# Substitutions in a minibinder directed at an anti-anti-sigma factor

A helical glutamine, set among leucines and other small or nonpolar residues, marks the binding site on this anti-anti-sigma factor from Pseudomonadaceae. All structures and binding effects described here are model predictions, not experimental findings.

Target sequence: MFRLDHDSSAQPARMAIVGNLTIYEVRDAHAALLALLEAEERVPAWHLDLAAVEEIDSAGAQLLLALHKHLQQRGVQFAVHGHAAAAEELFELLHLHALLPGERQVPA

Starting binder, 63 residues: SLEEKEKRLKAEVNSLIKAYLHDGYGDKEDMIDMMVRLAKKIMGSDESDEDLREYFKEVVKAQ

Computed backbone of the complex, before any changes:
């Protein structure tokens, strides 16, 4: 099961993925993300919370990478501010460091 | 087991291809890079990144 939660009043605005983000969910997840971003065009920064993700596969990771690049191209800040261990391990494995929590991405 | 690792790799690669072709999101280069990473981590492959990249480019092209 997949659910996209959001709080556009947070600073930065928050989106959260709850449940599964696998090949079985990515079509619905892609549509939900596009709808959210269209509805909230003026949001200058999004934090993605993955703490409630139960299962993710490489198709899910591909969608999140595409989300990051989409926002980056539009000058919208994007960072992950929550993680499930499974998602973090997958992102490390796939070398998707931009999707790792901000506190772990950059040694200052 | 090796059989389970091969099945997992094939499933992950097919999922990436299906998402790319059917849902139209993602970058082909990023997809191929992810396939290379999956192959190295799941199978423990010691083939070079360049060889694996070329292999997966042909796999995707054949789709």
């Amino acid at each position: 099961m997949f659910r996209l939660d959001h709080d556009s009043s947070a600073q930065p605005a928050r989106m959260a993925i709850v449940g599964n983000l696998t090949i079985y969910e990515v079509r619905d997840a892609h549509a939900a993300l596009l709808a959210l971003l269209e509805a909230e065009e003026r949001v200058p920064a999004w934090h993605l919370d993955l703490a409630a993700v139960e299962e993710i596969d490489s198709a899910g990771a591909q969608l999140l990478l595409a989300l990051h690049k989409h926002l980056q191209q539009r000058g919208v800040q994007f960072a992950v501010h929550g993680h499930a261990a499974a998602a973090e391990e997958l992102f490390e494995l796939l070398h998707l460091h931009a999707l790792l929590p901000g506190e772990r991405q950059v040694p200052a | 087991s090796l059989e389970e690792k091969e099945k997992r790799l094939k499933a992950e690669v097919n999922s990436l291809i299906k998402a790319y072709l059917h849902d139209g999101y993602g970058d082909k280069e990023d997809m191929i890079d992810m396939m290379v990473r999956l192959a190295k981590k799941i199978m423990g492959s010691d083939e070079s990144d360049e060889d694996l990249r070329e292999y997966f480019k042909e796999v995707v092209k054949a789709q």

In the starting model, the binder's first helix lies against target Ile23, Arg27, Ser58 and Gln62. Tyr25, in the binder's loop, reaches target Val26, His30, Gln62, Leu63 and Ala66. The second helix meets target Leu65, Lys69, Leu93, Leu94 and His95. Every substitution is in the binder, and each variant is built on and compared with the baseline, the best design so far.

## D30N and L38I

D30N with L38I is a predicted regression from the baseline. Binder Asp30 forms a salt bridge with target Lys69, and binder Leu38 packs against target Leu93 and Leu94. The variant has no reliable pose, and either the lost charge or the altered branching could be responsible.

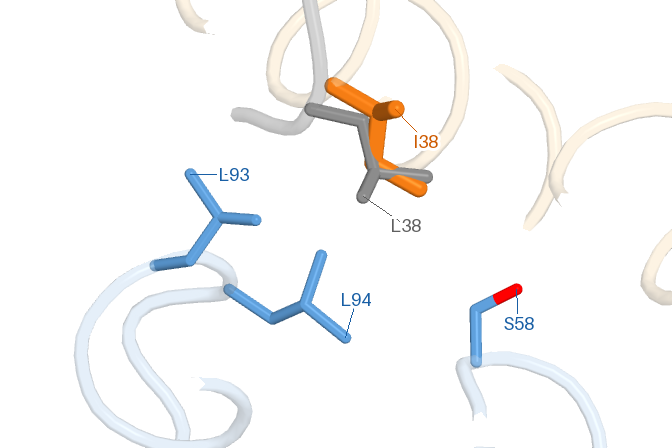
L38I near target Ser58, Leu93 and Leu94, with the old side chain gray, the new one orange and target residues blue. The close-ups each come from a single predicted structure, whose polar contacts are dashed; a bond that most other predictions lack is treated as absent in the text.

## L16K and L38M

The L16K and L38M variant greatly reduces predicted binding. The original leucines rest on target Ser58 and Gln62, and on Leu93 and Leu94, respectively. The variant cannot be placed with confidence. A charge at a packed position may be costly, but its effect is not separable from methionine's.

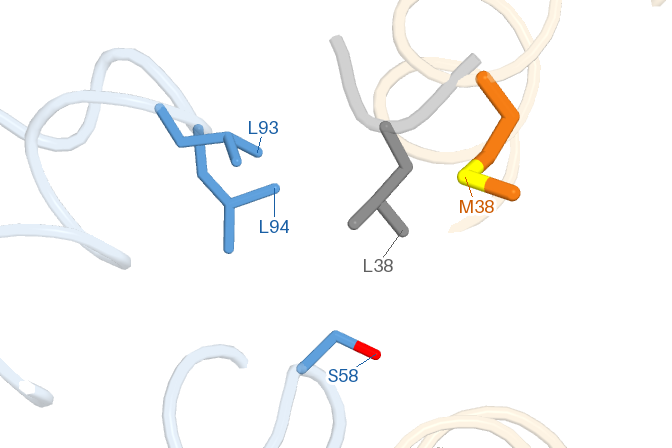
L38M near target Ser58, Leu93 and Leu94, with the variant laid onto the earlier pose.

## R37Q

R37Q has a neutral influence on predicted binding. Like arginine, glutamine packs against target Leu94 and His95, and it adds a hydrogen bond to His95. The positive charge appears dispensable, and the baseline stays.

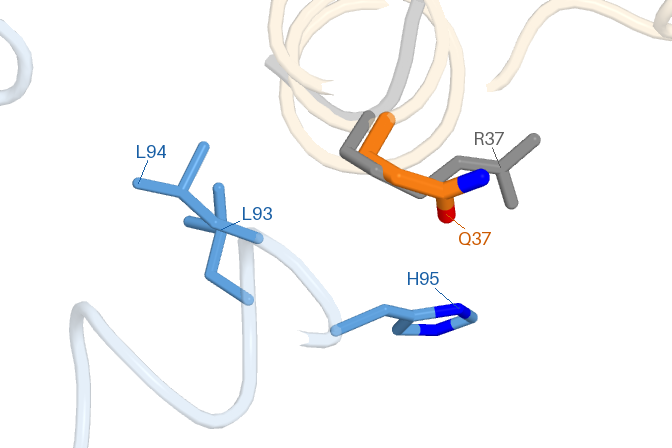
R37Q beside target Leu93, Leu94 and His95.

## E12D

With E12D, the binder is expected to bind about as tightly as the baseline, which is retained. Binder Glu12 hydrogen-bonds to target Ser58 but lies near the like-charged target Asp57. The shorter aspartate only grazes Ser58, so lost bonds and relieved repulsion may cancel.

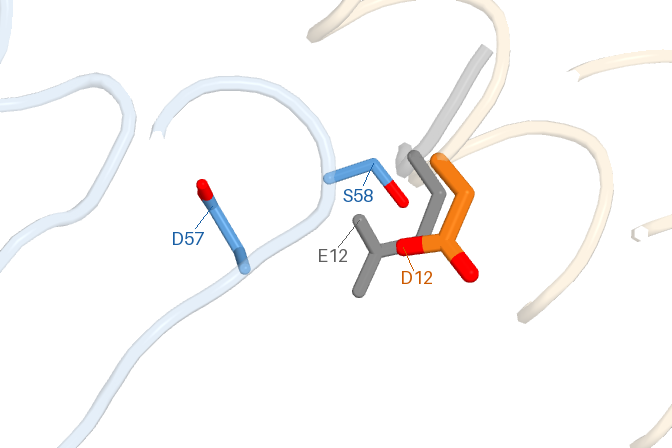
E12D beside target Asp57 and Ser58.

## Y25P and D30Q

When Y25P and D30Q are combined, modelled binding drops. The pair removes the ring that hydrogen-bonds to the backbone of target Ala59 and the charge that pairs with target Lys69, and proline also restricts the loop. No dependable pose remains to tell these effects apart.

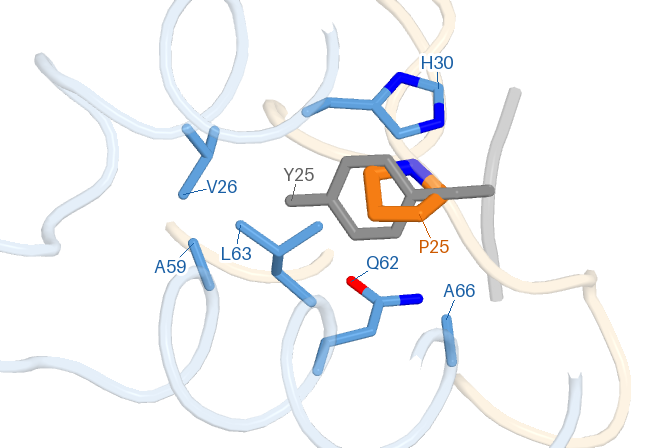
Y25P near target Val26, His30, Ala59, Gln62, Leu63 and Ala66.

## D23H

D23H is a predicted improvement and becomes the baseline. Aspartate forms a salt bridge with target Arg27, whereas histidine packs against both Arg27 and target Val26. A ring covering this partly nonpolar surface seems to be worth more than the ion pair.

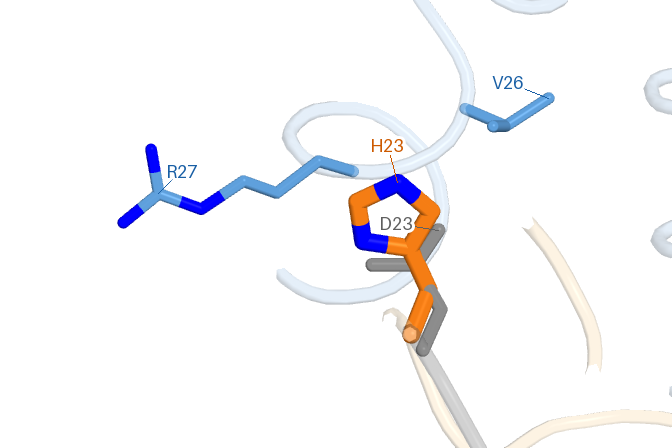
D23H beside target Val26 and Arg27.

## K18E and Y25V

The K18E and Y25V variant improves predicted binding, and both substitutions are carried forward. Binder residue 18 packs on target Ile23 before and after. Valine gives up tyrosine's contacts with target Val26 and Ala59 but keeps His30, Gln62 and Leu63. Binder Asp27 gains a salt bridge with target Lys69, and binder Leu16 a backbone hydrogen bond with Gln62. The loop may settle better around a smaller residue, although neither substitution is tested alone.

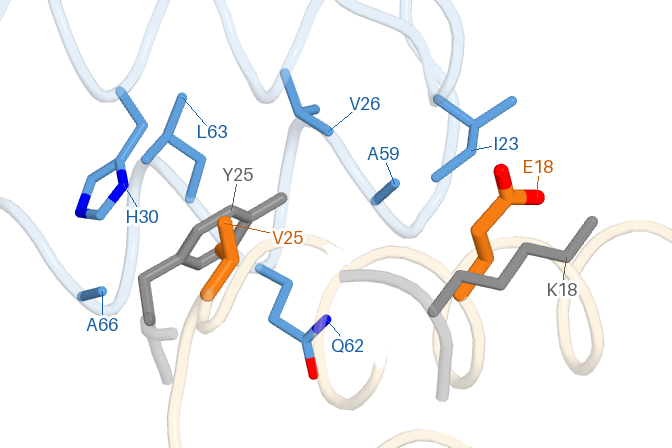
Y25V and K18E with target Ile23, Val26, His30, Gln62 and Leu63.

## M34K

M34K strongly disfavors binding in the prediction. Binder Met34 lies against target Gln62, Leu65 and Leu94, and the lysine variant finds no convincing pose. Lysine has similar reach, but burying its charge between leucines is probably expensive.

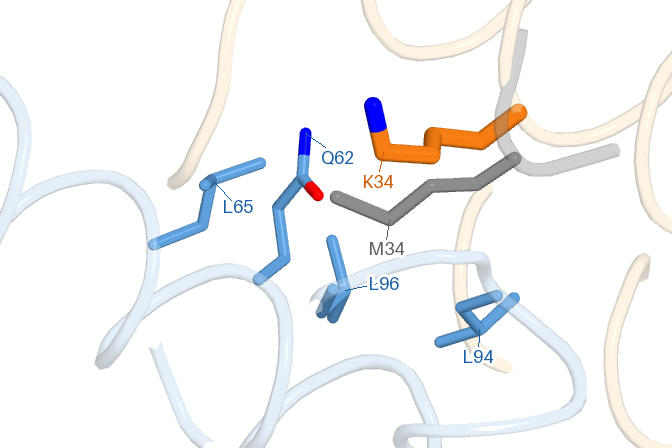
M34K near target Gln62, Leu65, Leu94 and Leu96.

## V25R and G26L

With V25R and G26L, the binder is expected to bind far more loosely. Of valine's target partners, arginine keeps only His30, while the new leucine takes up Gln62 and Leu63, where glycine made little contact. Binder Asp27 loses target Lys69, and binder Met34 loses target Leu94. The bulkier loop appears to shift the interface.

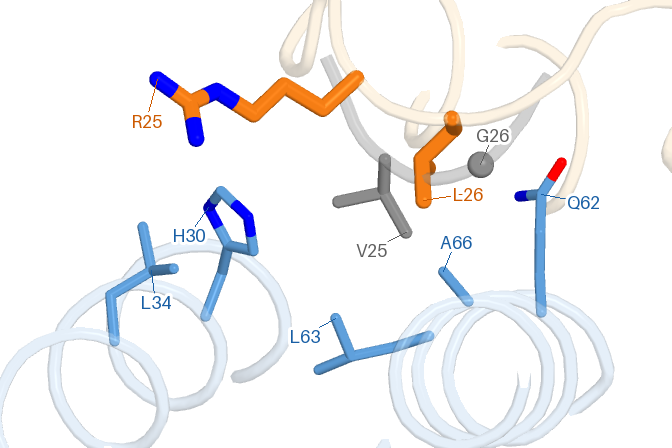
V25R and G26L near target His30, Gln62, Leu63 and Ala66, with the old binder laid onto the new pose.

## G26T

On introducing G26T alone, modelled binding drops sharply. Threonine packs on target Gln62, which glycine only brushes. However, the Leu16 backbone bond to Gln62, the Val25 contact with target His30 and the Asp27 bridge to target Lys69 all disappear. The binder's loop probably needs glycine's small size or backbone freedom.

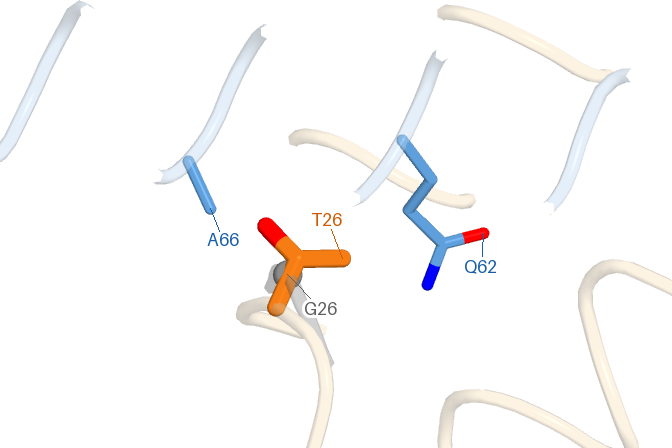
G26T beside target Gln62 and Ala66.

## M31H

M31H is a predicted regression. Both side chains pack on target Gln62, but with histidine, binder Leu16 loses its hold on Gln62 and binder Leu38 leaves target Leu93. Binder Met34 does gain target Leu96. The rigid, polar ring may fit less readily than flexible methionine.

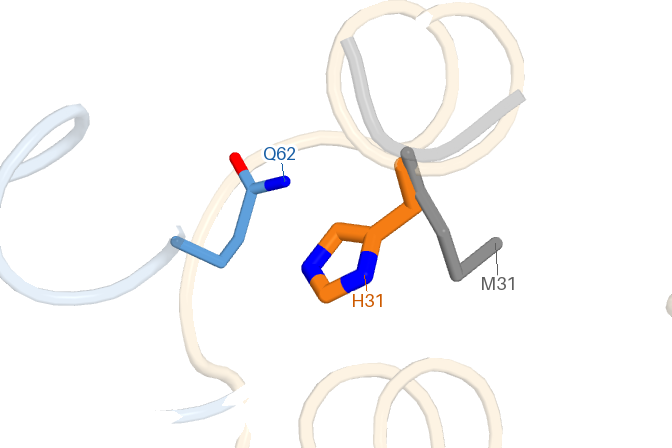
M31H beside target Gln62.

## V25N

The V25N variant greatly reduces predicted binding. Valine packs against target His30, Gln62 and Leu63, whereas asparagine only skims them, and binder Arg37 loses a hydrogen bond to the backbone of target Leu94. The side chains are close in size, which suggests that nonpolar character matters here.

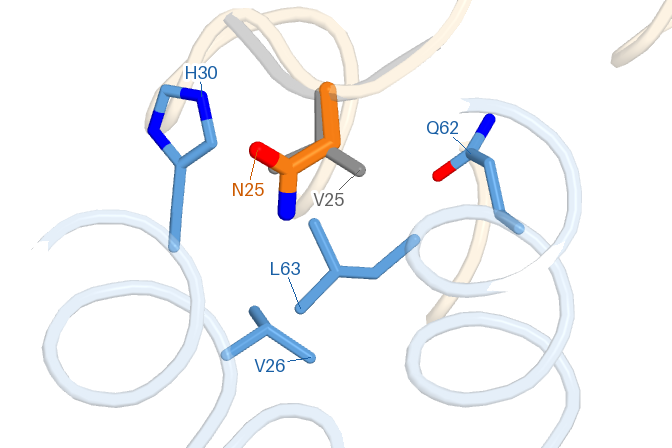
V25N near target Val26, His30, Gln62 and Leu63.

## L16A

L16A favors predicted binding and enters the baseline. Alanine gives up packing on target Ser58 and Gln62 but keeps the backbone hydrogen bond to Gln62. Binder Arg8 gains a salt bridge with target Glu89, Val25 a backbone bond with Gln62, and Met34 a contact with Ser58. Binder Asp30 and Leu38 lose target Leu65 and Leu93, respectively. The benefit may come from this resettling.

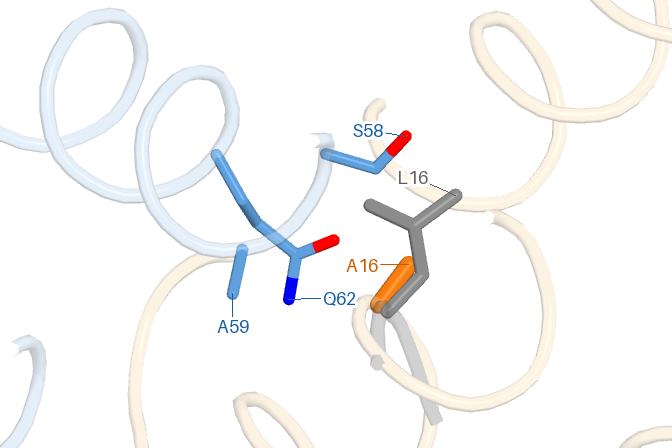
L16A beside target Ser58, Ala59 and Gln62.

## R37F

With R37F, expected binding is about that of the baseline, which is kept. Phenylalanine trades target Leu94 and His95 for Glu92, Leu93 and Leu96. Binder Met34 and Leu38 also lose Leu94, while new backbone bonds form with target Ser58. Gains and losses seem to balance.

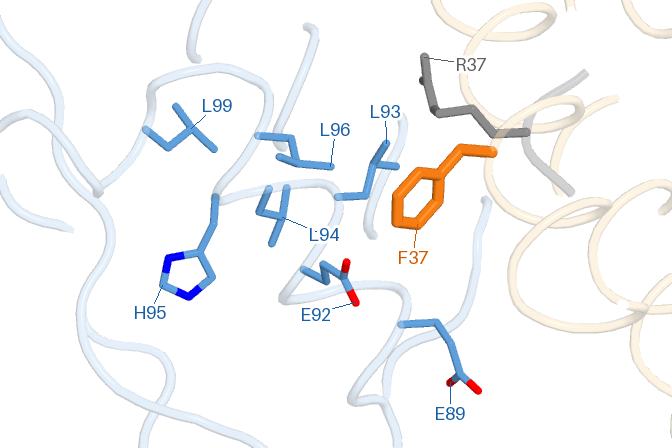
R37F near target Glu92, Leu93, Leu94, His95 and Leu96.

## E12P and E18D

When E12P and E18D are combined, modelled binding falls steeply. Proline replaces glutamate's side-chain bonds to target Ser58 with a backbone bond, and aspartate still packs on target Ile23. Binder Ser15 loses its hydrogen bond to target Asp57, and binder Val25 leaves target Gln62. Both new residues suit helices poorly, so either could disturb the first helix.

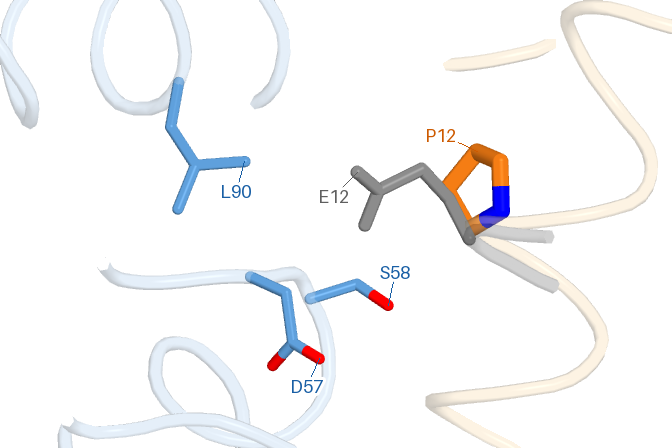
E12P near target Asp57, Ser58 and Leu90.

## E12R

E12R is a predicted regression. Arginine forms a salt bridge with target Glu89 but holds target Ser58 only through its backbone. Binder Ser15 loses target Asp57, and binder Lys41 loses target His95, despite added packing by Met34 and Leu38. Since aspartate is tolerated earlier with little Ser58 contact, the cost may lie in arginine's bulk or charge.

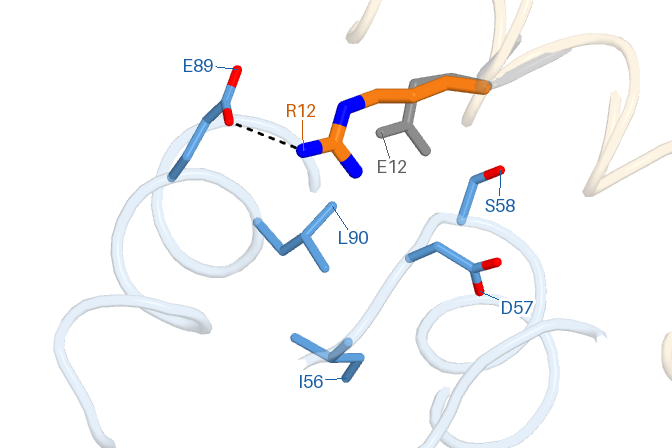
E12R near target Asp57, Ser58 and Glu89.

## V25Y and M34F

The V25Y and M34F variant greatly reduces predicted binding. Tyrosine regains target Ala59 and Ala66, and phenylalanine adds target Leu90 and Leu93 to methionine's partners. Meanwhile, binder Ser15 and Ala16 lose their hydrogen bonds to target Asp57 and Gln62. The rings may crowd the interface despite touching more of it, but neither can be singled out.

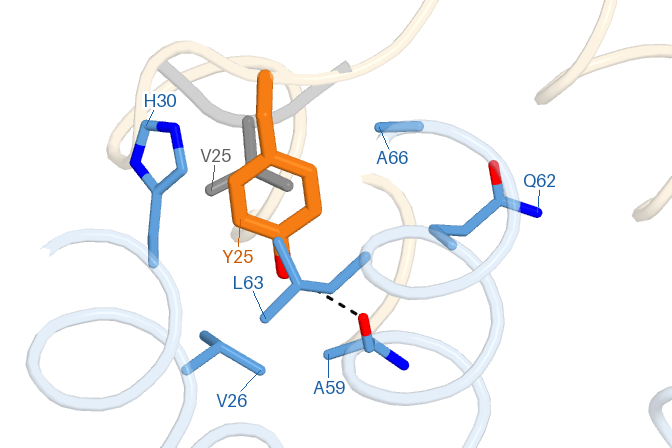
V25Y near target Val26, His30, Ala59, Gln62, Leu63 and Ala66.

## Y20H

Y20H strongly disfavors predicted binding. Binder Tyr20 makes only marginal contact with target Gln62, yet the histidine variant has no trustworthy pose. Target contacts do not explain this, and tyrosine may instead support the binder's own fold.

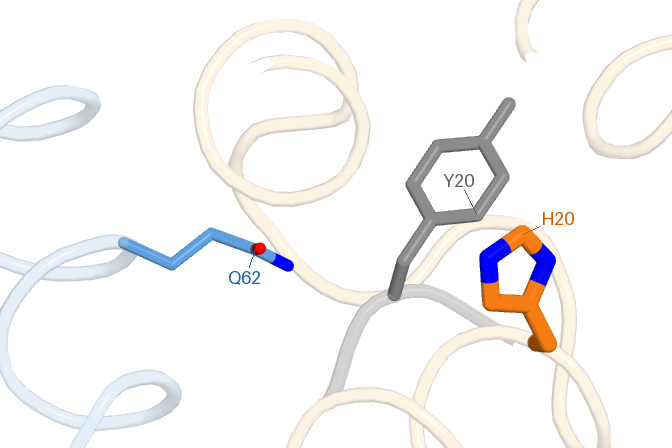
Y20H near target Gln62, with the variant laid onto the earlier pose.

## L9F and A16L

With L9F and A16L, the binder is expected to bind more tightly, and both are retained. The restored leucine again packs on target Ser58 and Gln62. Binder Asp30 regains target Leu65 and binder Arg37 hydrogen-bonds to target His95, while Met31 leaves Gln62 and Met34 leaves Ser58. Only Phe9 distinguishes this design from the baseline preceding L16A, which points to a contribution from it. That contribution is presumably indirect, as neither residue at binder position 9 steadily touches the target.

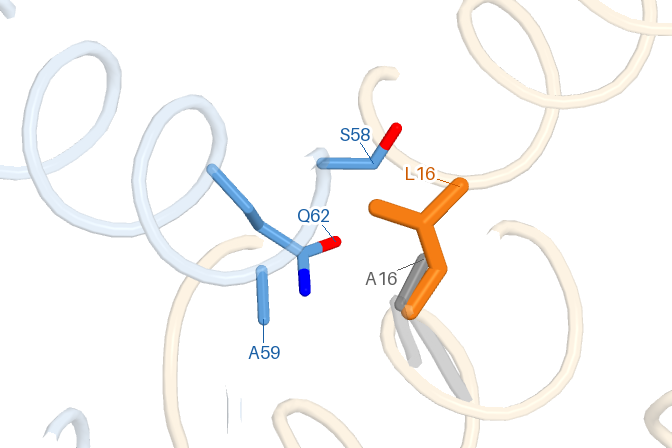
A16L beside target Ser58, Ala59 and Gln62.

## The final design

This last variant is the best overall. It carries L9F, K18E, D23H and Y25V, has a confidently modelled interface, and is predicted to bind far better than the starting design.

Final binder: SLEEKEKRFKAEVNSLIEAYLHHGVGDKEDMIDMMVRLAKKIMGSDESDEDLREYFKEVVKAQ

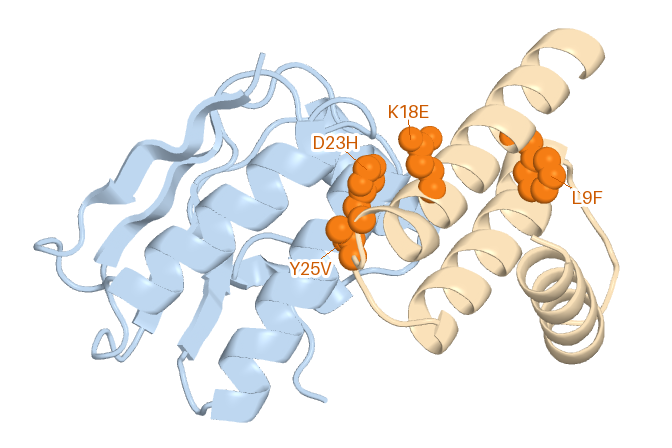
The final complex, with the target pale blue, the binder pale orange and side chains that differ from the start as orange spheres.

## What the target wants from a binder

The predictions favor a compact nonpolar side chain at binder position 25, facing target His30, Gln62 and Leu63, followed by glycine at 26. They favor histidine over aspartate at 23, against target Val26 and Arg27. Methionine suits positions 31 and 34, the latter spanning target Gln62 and Leu94, and Tyr20 is best preserved despite its slight contact.

Leucine or alanine can serve at binder position 16, each with a backbone bond to target Gln62, and Phe9 appears helpful alongside leucine. Position 12, near target Ser58, accepts either acidic residue, while 37 tolerates arginine, glutamine or phenylalanine. The final design also pairs Asp27 and Asp30 with target Lys69 and rests Leu38 on target Leu94, though none of these is tested alone.

The predictions disfavor lysine at 34, asparagine at 25, threonine at 26, histidine at 20 or 31, and arginine at 12. Proline and paired bulky substitutions also fare poorly, with less certain attribution. Added contacts tend not to pay when they displace existing ones around target Asp57, Gln62 and Lys69.